Target, the HTH-type transcriptional regulator PgrR from Pseudomonadota: MRLFNRTTRSVALTEAGEQLLRRVGPAIADLEDAVNEVASARDRPSGSIRISSSENAARPLIRHVLPDFLATYPDIDIEFVVDTRLVNIVADGFDAGIRVFDDVPRDMIAIRFGPDMRFAAVASPAYLARHVPPQAPHDLAQHRCIRFRFASGALYRWDLEHRGKSASIDVDGPMTLGNTNLMVESALAGIGIAWVPEDLAADHLAAGRLIRLLPEWSQPFPGLCLYYPANRHPPTALRLFSWAVRDWANSR

Starting design, a 92-residue minibinder: SGVIQEVKTKNAVFQLYNEYATIKKTDDDGEVTIYEFEVADLILGKSEDPREVGRLLAALMLDDDASEDEREKTIDAIVKVLRKKQRALFLQ

Co-folded model of the target and the binder:
């Protein structure tokens, strides 16, 4: 069966060649993509990875994974895009994102790298010298609480949970912020009670600069994951990065 | 004027308006929490699974055969989605 006609000036498909290409063309394209990926990885892996993340979520990877990874793969670059909104990584052109496990969308590969997380209500000893500690969520109404406002303009309702009982509290107080690191600083300054991710306050709690309040009302949840679409052909740079994250998470 | 549809259970009231919806939850102590949200924003949110949220809302608004217990579980599932979205935004 002749698949090509050749002249002194050109090469063209026969009718049989065109029919064959239509039937097998997509499979051939997939194979060529796979071969190019293997050749690229063998020759010196390269490429760019765009990751949607929060500031706090990127920190463990920046501290513990990226120094060795980027030294090992000098032709790979990584961009973290810090955004206050919840990004759709497919629609918005990201290769991957970072979220806690329960917030990873369906149809994603999720590589857990963070320990269990929890929130903490915290205040300084200076604040507590002037205010009786709360014993239950409703006592927060008598306290100066540091509020959080989302970019949308909505205020964060503090979600407290004890033995399946939930309390969603609109707190009140003298300060409203849009950054959890600043909420920790405000609590350290004695301005009031902050509700923050516990890991942001951990050193201060250990040193006694902050005191944990309402400890029964903070439940752990599964921690940070790197996630990306479950497709057949992730970029080589992303595959190598996800292996490095997995290896680090397993070595802890 | 304003409420297009209402679904009421022992512990919750869902009300649909033209542009938004509310869920009013009453706990065992009689405390009321009000969730206000845009239905389109919750379904079409780029960071959520719109198929799961869409199924929950459809079950609440369109399943005429659901029991009161089934409706309350569906409302509780929607509230869980709303609380998870808030948490995810707070962690950003």
């Amino acid at each position: 069966m002749r698949l090509f006609n050749r002249t002194t000036r050109s090469v063209a498909l026969t009718e049989a060649g065109e029919q064959l290409l239509r039937r097998v063309g997509p499979a051939i394209a997939d194979l060529e993509d796979a071969v190019n990926e293997v050749a690229s990885a063998r020759d010196r892996p390269s490429g760019s990875i765009r990751i949607s993340s929060s500031e706090n979520a990127a920190r463990p990877l920046i501290r513990h994974v990226l120094p060795d990874f980027l030294a090992t793969y000098p032709d790979i670059d990584i961009e973290f895009v810090v955004d206050t909104r919840l990004v759709n990584i497919v629609a918005d052109g990201f290769d991957a994102g970072i979220r806690v496990f329960d917030d990873v969308p369906r149809d994603m590969i999720a590589i857990r790298f963070g320990p269990d997380m929890r929130f903490a209500a915290v205040a300084s000893p200076a604040y507590l010298a002037r205010h009786v500690p709360p014993q239950a969520p409703h006592d927060l109404a008598q306290h100066r609480c540091i509020r959080f406002r989302f970019a949308s303009g909505a205020l964060y309702r503090w979600d407290l949970e004890h033995r399946g009982k939930s309390a969603s509290i609109d707190v009140d107080g003298p300060m409203t912020l849009g950054n959890t690191n600043l909420m920790v600083e405000s609590a350290l300054a004695g301005i009031g009670i902050a509700w923050v991710p516990e890991d942001l306050a951990a050193d201060h709690l250990a040193a006694g600069r902050l005191i944990r309040l309402l400890p029964e009302w903070s439940q752990p949840f599964p921690g940070l994951c790197l996630y990306y679409p479950a497709n057949r052909h992730p970029p080589t740079a992303l595959r190598l990065f996800s292996w490095a994250v997995r290896d680090w998470a397993n070595s802890r | 004027s304003g409420v297009i549809q209402e679904v009421k259970t022992k512990n919750a009231v869902f009300q649909l308006y033209n542009e938004y919806a509310t869920i009013k939850k009453t706990d065992d102590d009689g405390e009321v929490t009000i969730y206000e949200f845009e239905v389109a924003d919750l379904i079409l949110g780029k960071s959520e699974d719109p198929r799961e949220v869409g199924r929950l809302l459809a079950a609440l608004m369109l399943d005429d055969d659901a029991s009161e217990d089934e409706r309350e579980k569906t409302i509780d599932a929607i509230v869980k989605v709303l609380r998870k979205k808030q948490r995810a935004l707070f962690l950003q």

The site centred on a hydrophobic pocket lined by target Phe119, Phe148, Phe150 and Tyr156, with a charged rim that included Asp102, Asp103, Arg106 and Asp159. The binder engaged it mainly through the end of helix 3, placing Phe90 in the pocket and Leu89 and Leu91 on either side.

All structures and outcomes here were computed by a predictive model, and none was measured in an assay. Each variant was built on the incumbent, the best design so far, and compared with it.

## Gln92Asn

Gln92Asn loosened the binder's predicted hold on the target. The terminal glutamine had hydrogen-bonded to the backbone of target Asp83 and Arg85. Asparagine kept those bonds and added another to the Thr84 backbone, while binder Arg83 lost its packing against target Asp159. The local contacts did not explain the decline. Gln92 stayed.

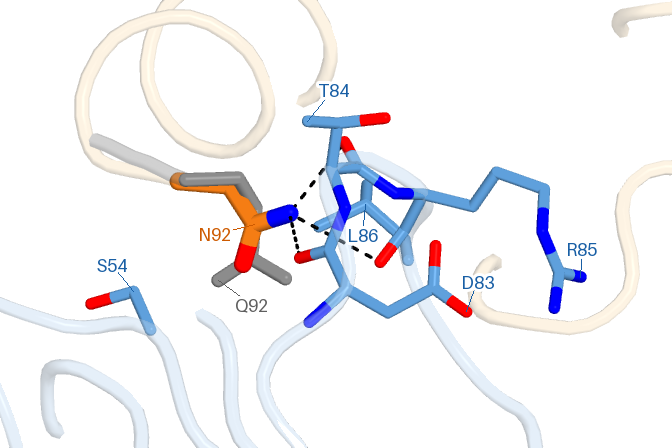
Gln92Asn beside target Asp83, Thr84 and Arg85, with the old side chain gray, the new one orange and target residues blue. Each close-up shows one of several predicted models, with close polar atoms joined by dashes; the text follows the consensus of the predictions, so the two can differ.

## Phe90Ile

With Phe90Ile, the binder was predicted to fall far short of the incumbent. The ring had nestled among target Phe119, Phe148, Phe150, Tyr156, Thr180, Met183 and Trp195. The variant could not be placed reliably, so its contacts were unknown, but a shorter, branched side chain probably could not fill this aromatic pocket.

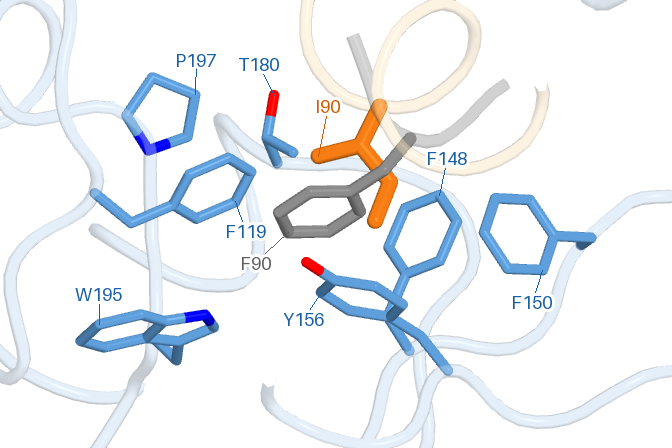
Phe90Ile with target Phe119, Phe148, Phe150 and Tyr156.

## Glu48Ala

The computed verdict on Glu48Ala was beneficial. The glutamate, on helix 1, had no lasting partner. Alanine rested against target Asp103, and its backbone hydrogen-bonded to that of target Arg106. Binder Lys46 gained a backbone hydrogen bond to target Arg99, although binder Arg87 lost its salt bridge to target Asp102. A small, neutral residue probably let the main chain approach this acidic loop. The variant became the incumbent.

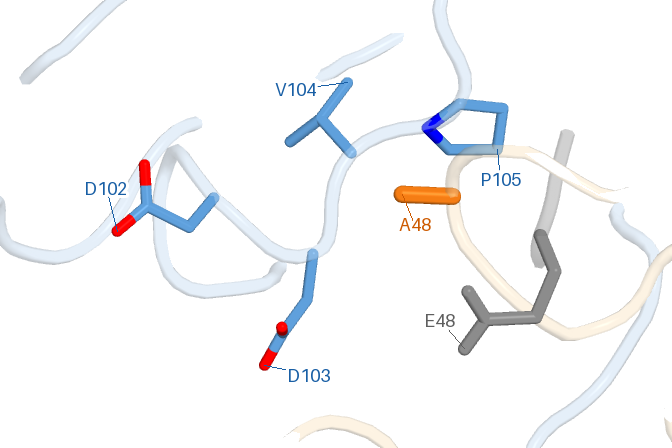
Glu48Ala near target Asp102, Asp103 and Pro105, with the old binder laid onto the new pose.

## Phe90Tyr

For Phe90Tyr, predicted binding deteriorated sharply. Tyrosine kept most of the pocket contacts and hydrogen-bonded to the backbone of target Trp195, but lost touch with target Met183. The binder shifted, breaking the bond between its Ala48 and target Arg106. The pocket seemed unable to take an extra hydroxyl without displacing the rest of the interface.

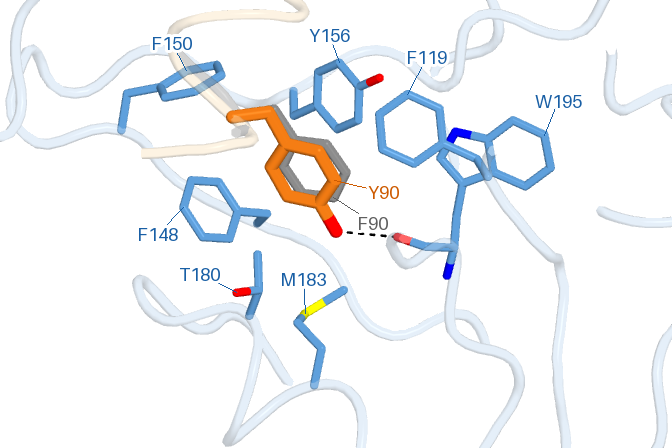
Phe90Tyr among target Phe119, Tyr156, Met183 and Trp195.

## Ala48Lys

Ala48Lys destabilized the modelled complex. Lysine only grazed target Arg106 and Asp107, giving up alanine's contact with Asp103 and its backbone bond to Arg106. Since both glutamate and lysine did worse than alanine, size probably mattered more here than the sign of the charge.

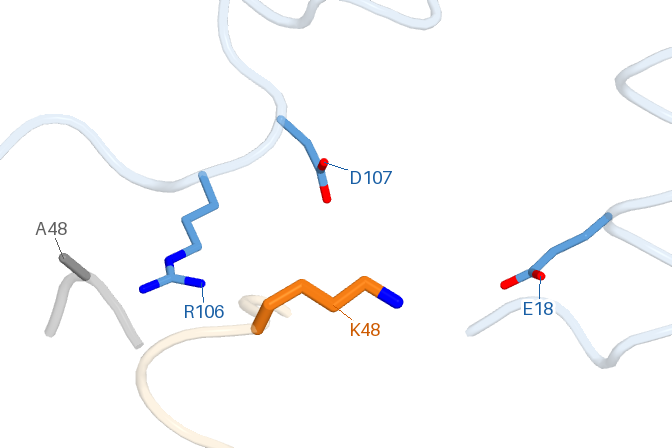
Ala48Lys near target Arg106 and Asp107, with the old binder laid onto the new pose.

## Leu89Met

Leu89Met made the predicted hold neither tighter nor looser. At this helix 3 position, methionine lay against target Leu86 and Phe150 just as leucine had, suggesting that the patch accepted either nonpolar shape. The incumbent kept Leu89.

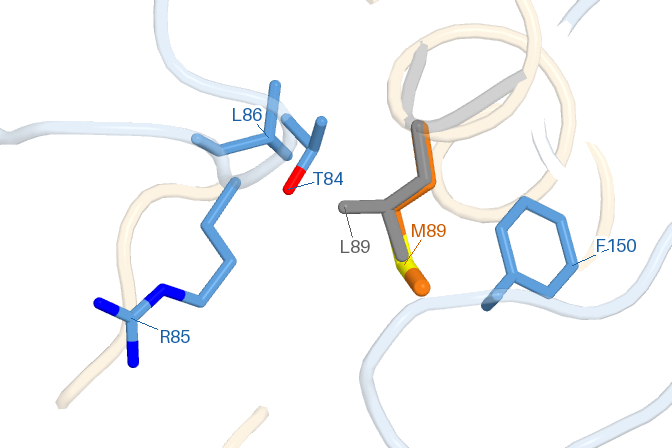
Leu89Met beside target Leu86 and Phe150.

## Leu89Lys

Carrying Leu89Lys, the binder was expected to underperform the incumbent. Lysine still reached target Leu86 and Phe150, but binder Phe90 lost contact with target Trp195, and binder Gln92 lost its bond to the backbone of target Arg85. Given that the similarly flexible methionine was tolerated, the likely cost was a charge beside a hydrophobic patch.

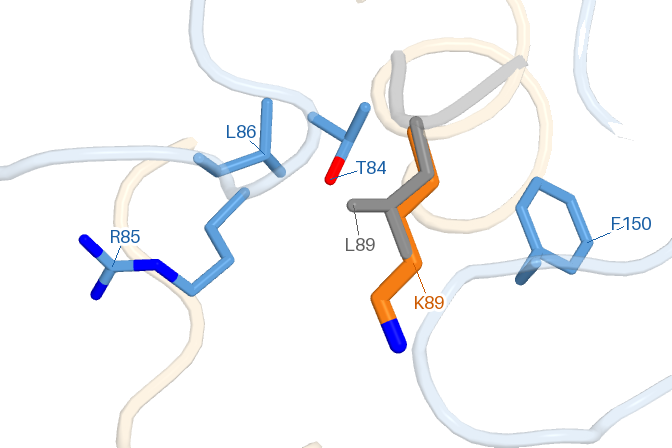
Leu89Lys beside target Arg85, Leu86 and Phe150.

## Asn18Asp

Asn18Asp was judged strongly beneficial in the prediction. This loop asparagine had made no consistent contact, whereas aspartate formed a salt bridge with target Arg99 and touched target Asn88. The binder repositioned and brought in its N-terminus, with Gly2, Val3 and Ile4 meeting target Asp107, Arg106 and Asp103, respectively. Some contacts went, including the salt bridge from binder Asp29 to target Lys165. Because the side chain hardly changed in size, its charge probably drove the rearrangement. Asp18 joined Ala48 in the incumbent.

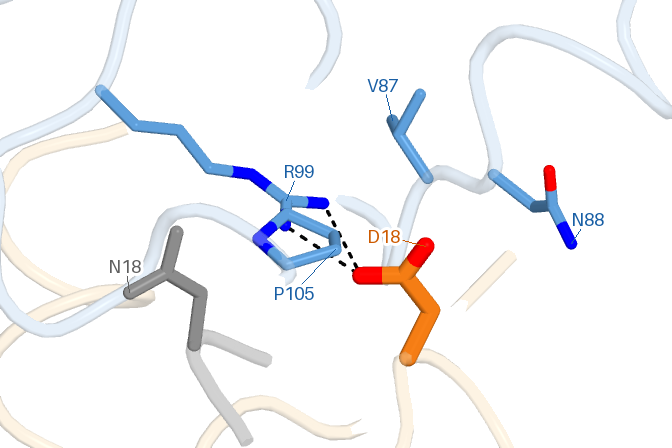
Asn18Asp near target Asn88 and Arg99, with the old binder laid onto the new pose.

## Ala40Asp

Relative to the incumbent, predicted binding deteriorated greatly with Ala40Asp. The helix 1 alanine had just brushed target Leu86, and aspartate found no stable partner. The binder moved and lost the new contacts of Gly2, Val3 and Ile4. An unpaired carboxylate near a leucine may have made the previous orientation unfavorable. The variant was dropped.

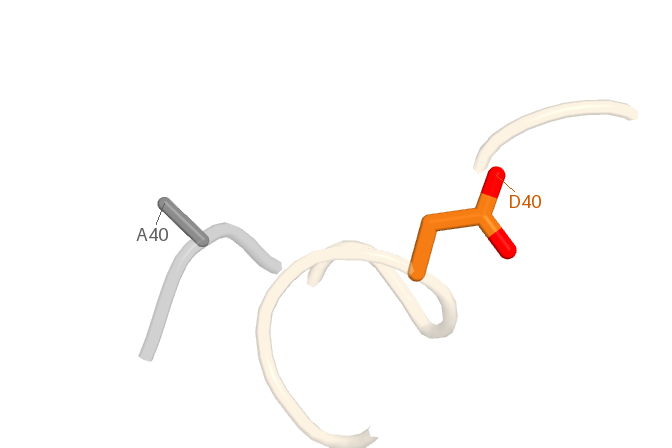
Ala40Asp, with the old binder laid onto the new pose and no target residue near enough to draw.

## Ala40Asp + Lys46Tyr

Ala40Asp + Lys46Tyr stabilized the modelled complex. Binder Lys46 had by then no steady contact, but tyrosine lay against target Arg157 and Asp159 and hydrogen-bonded to the latter. Helix 1 settled differently: Asp40 met target Ser152, binder Ile43 met target Phe150, and binder Ser47 hydrogen-bonded with target Leu155 and Arg157. Binder Arg83 gave up its salt bridge to target Asp159.

Since Ala40Asp alone had been very harmful, Tyr46 evidently made the difference, perhaps by seating the helix where the aspartate had a polar neighbor. Lys46Tyr was never tried alone, so whether Asp40 helped or was merely tolerated remained open. Both mutations were carried forward.

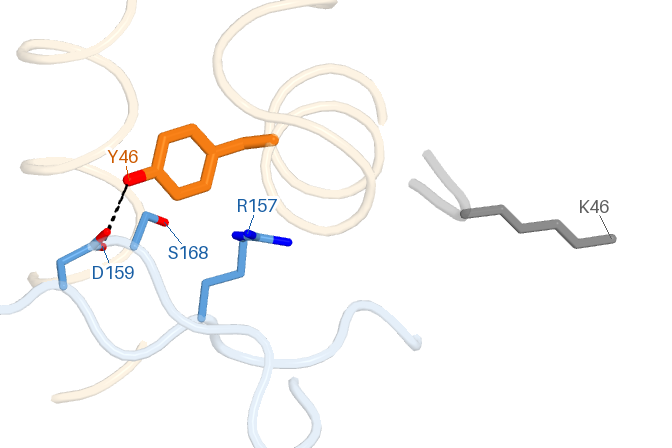
Lys46Tyr near target Arg157, Asp159 and Ser168, with the old binder laid onto the new pose.

## Glu19Val + Arg83Tyr

Glu19Val + Arg83Tyr left the predicted grip about the same. In the binder's loop, Val19 traded a glancing contact with target Arg85 for packing against Leu86. On helix 3, Tyr83 stayed against target Asp159 but lost arginine's hydrogen bond to Ser166. The mutations may each have been neutral or may have cancelled, and neither was kept.

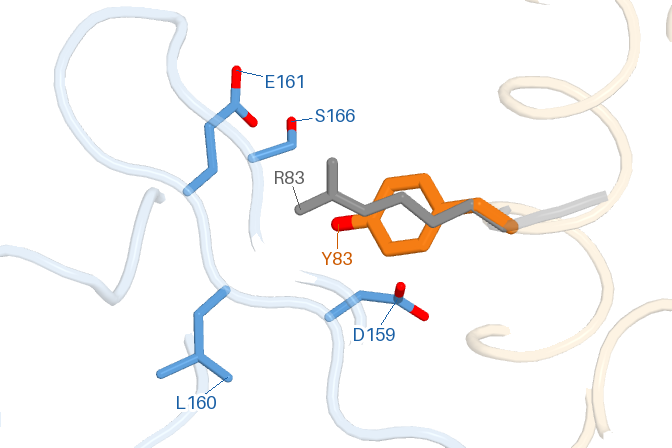
Arg83Tyr beside target Asp159, Glu161 and Ser166.

## Leu44Arg

With Leu44Arg included, the binder was predicted to track the incumbent closely. Arginine preserved this helix 1 position's contact with target Ala154 and added a hydrogen bond to the backbone of target Ser152. That bond may only have replaced one to water. Leu44 stayed.

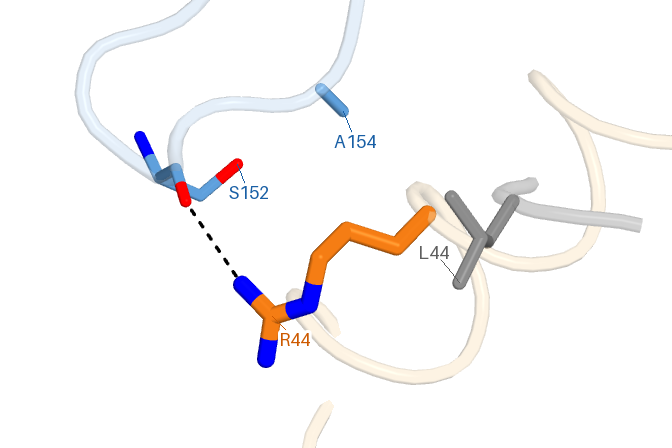
Leu44Arg beside target Ser152 and Ala154.

## Leu44Ile + Lys84Glu

The computed effect of Leu44Ile + Lys84Glu was inconsequential. Isoleucine touched target Ala154 as leucine had. On helix 3, Lys84 had leaned on target Asp102, and glutamate put a like charge close to it. That should be unfavorable, and the contacts did not show why the pair escaped a penalty. Neither mutation was retained.

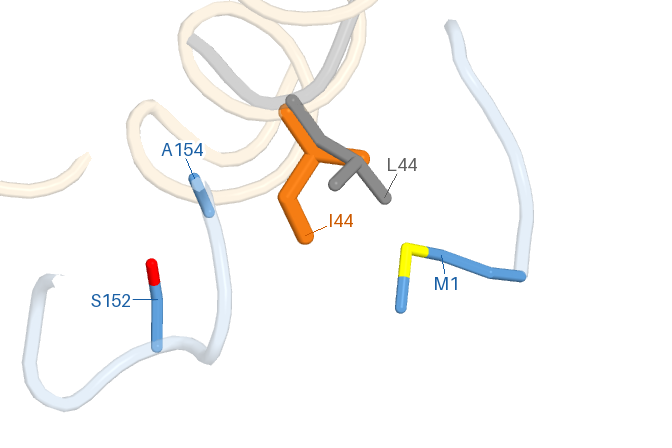
Leu44Ile beside target Ser152 and Ala154.

## Asp18Ser

Predicted binding fell steeply with Asp18Ser. Serine lost the salt bridge to target Arg99 and found nothing in its place. The binder reoriented, its Gly2, Val3 and Ile4 contacts disappeared, and its Tyr46 moved over to target Leu86 and Asp103. Together with the earlier asparagine, this suggested that the position needed a negative charge and that polarity alone was insufficient.

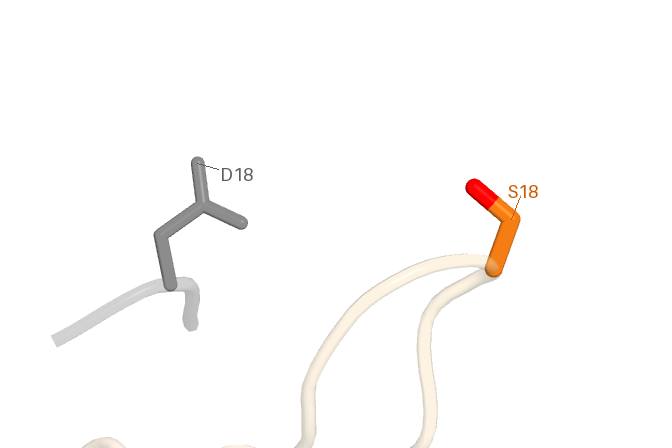
Asp18Ser, with the old binder laid onto the new pose and no target residue near enough to draw.

## Gln92Val

Gln92Val left the modelled stability of the complex essentially unchanged. Glutamine had been hydrogen-bonding to the backbone of target Ser53 and Asp83 and touching nearby loop residues, whereas valine met only target Arg85. Those terminal bonds apparently contributed little, which left the cost of asparagine unexplained. Gln92 remained.

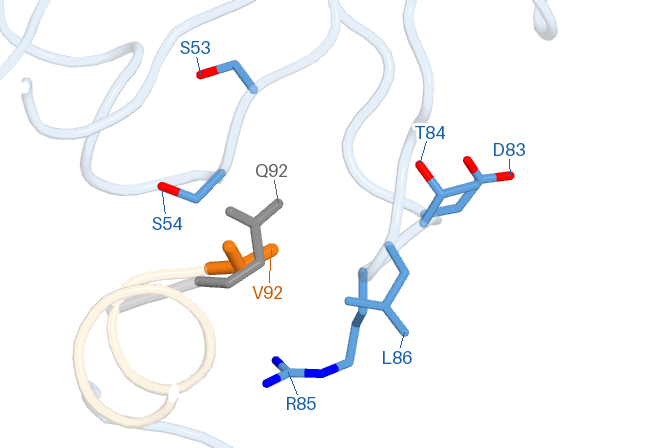
Gln92Val beside target Ser53, Asp83 and Arg85.

## Arg83Ile

Arg83Ile made the predicted hold far looser. Isoleucine still touched target Asp159 but lost the hydrogen bond to target Ser166, and the binder shifted, shedding its Gly2, Val3 and Ile4 contacts. The missing bond was unlikely to be the whole reason, because tyrosine had lost it without a net cost, albeit alongside Glu19Val. A short, branched, wholly nonpolar residue may have suited this acidic surface poorly.

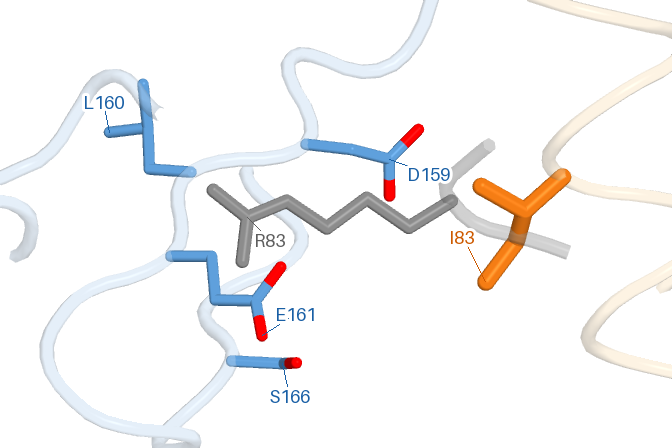
Arg83Ile beside target Asp159, Glu161 and Ser166.

## Arg87Thr

With Arg87Thr, the binder was predicted to trail the incumbent by a wide margin. This helix 3 arginine had paired with target Asp102 while lying against target Phe119 and Phe221. Threonine retained only the Phe119 contact, and as the pose changed, binder Asp40 and Ile43 lost their partners too. Both reach and charge probably mattered.

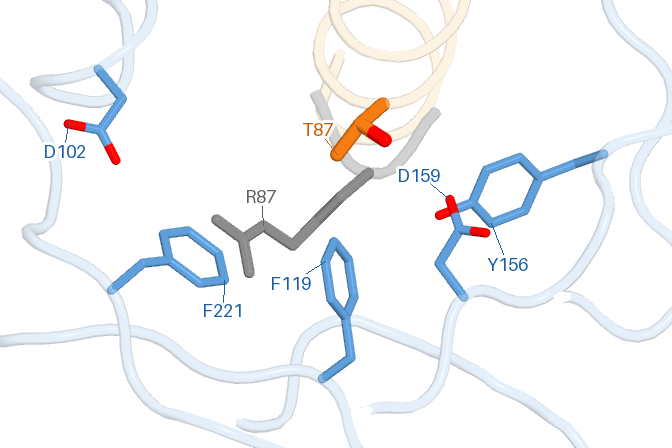
Arg87Thr near target Asp102, Phe119 and Phe221.

## The best design

The best design was Asn18Asp + Ala40Asp + Lys46Tyr + Glu48Ala, with a confidently modelled interface and predicted binding far better than that of the starting design.

Its sequence: SGVIQEVKTKNAVFQLYDEYATIKKTDDDGEVTIYEFEVDDLILGYSADPREVGRLLAALMLDDDASEDEREKTIDAIVKVLRKKQRALFLQ

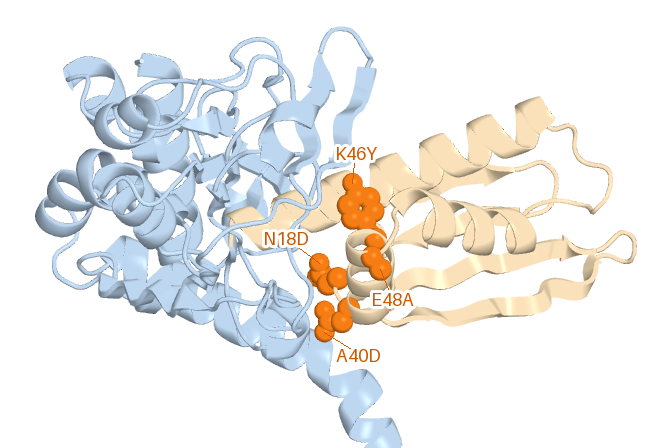
The final complex, with the target pale blue, the binder pale orange and the side chains that differ from the start as orange spheres.

## What this target wants

The predictions favored an anchor on binder helix 3, with phenylalanine at position 90 for the aromatic pocket and a nonpolar residue, leucine or methionine, at 89. Binder Leu91 also sat among hydrophobic residues but was never varied. Arginine suited position 87, where it spanned target Asp102 and the neighboring rings, and position 83 appeared to prefer a long side chain with a polar tip.

The predicted gains came from around that anchor: aspartate at binder position 18 to pair with target Arg99, and tyrosine at 46, tested only with Asp40, against target Arg157 and Asp159. Alanine was favored at 48 in the early pose, although it was no longer among the contacts in the final one. Binder positions 44 and 84 seemed permissive, and 92 accepted valine but not asparagine.

The predictions disfavored isoleucine or tyrosine at binder position 90, lysine at 89, long charged residues at 48, neutral residues at 18, short branched ones at 83 or 87, and Asp40 without Tyr46. Most of the large predicted losses came with movement of the whole binder, so the favored side chains appeared to be those that fitted locally while keeping distant contacts in register.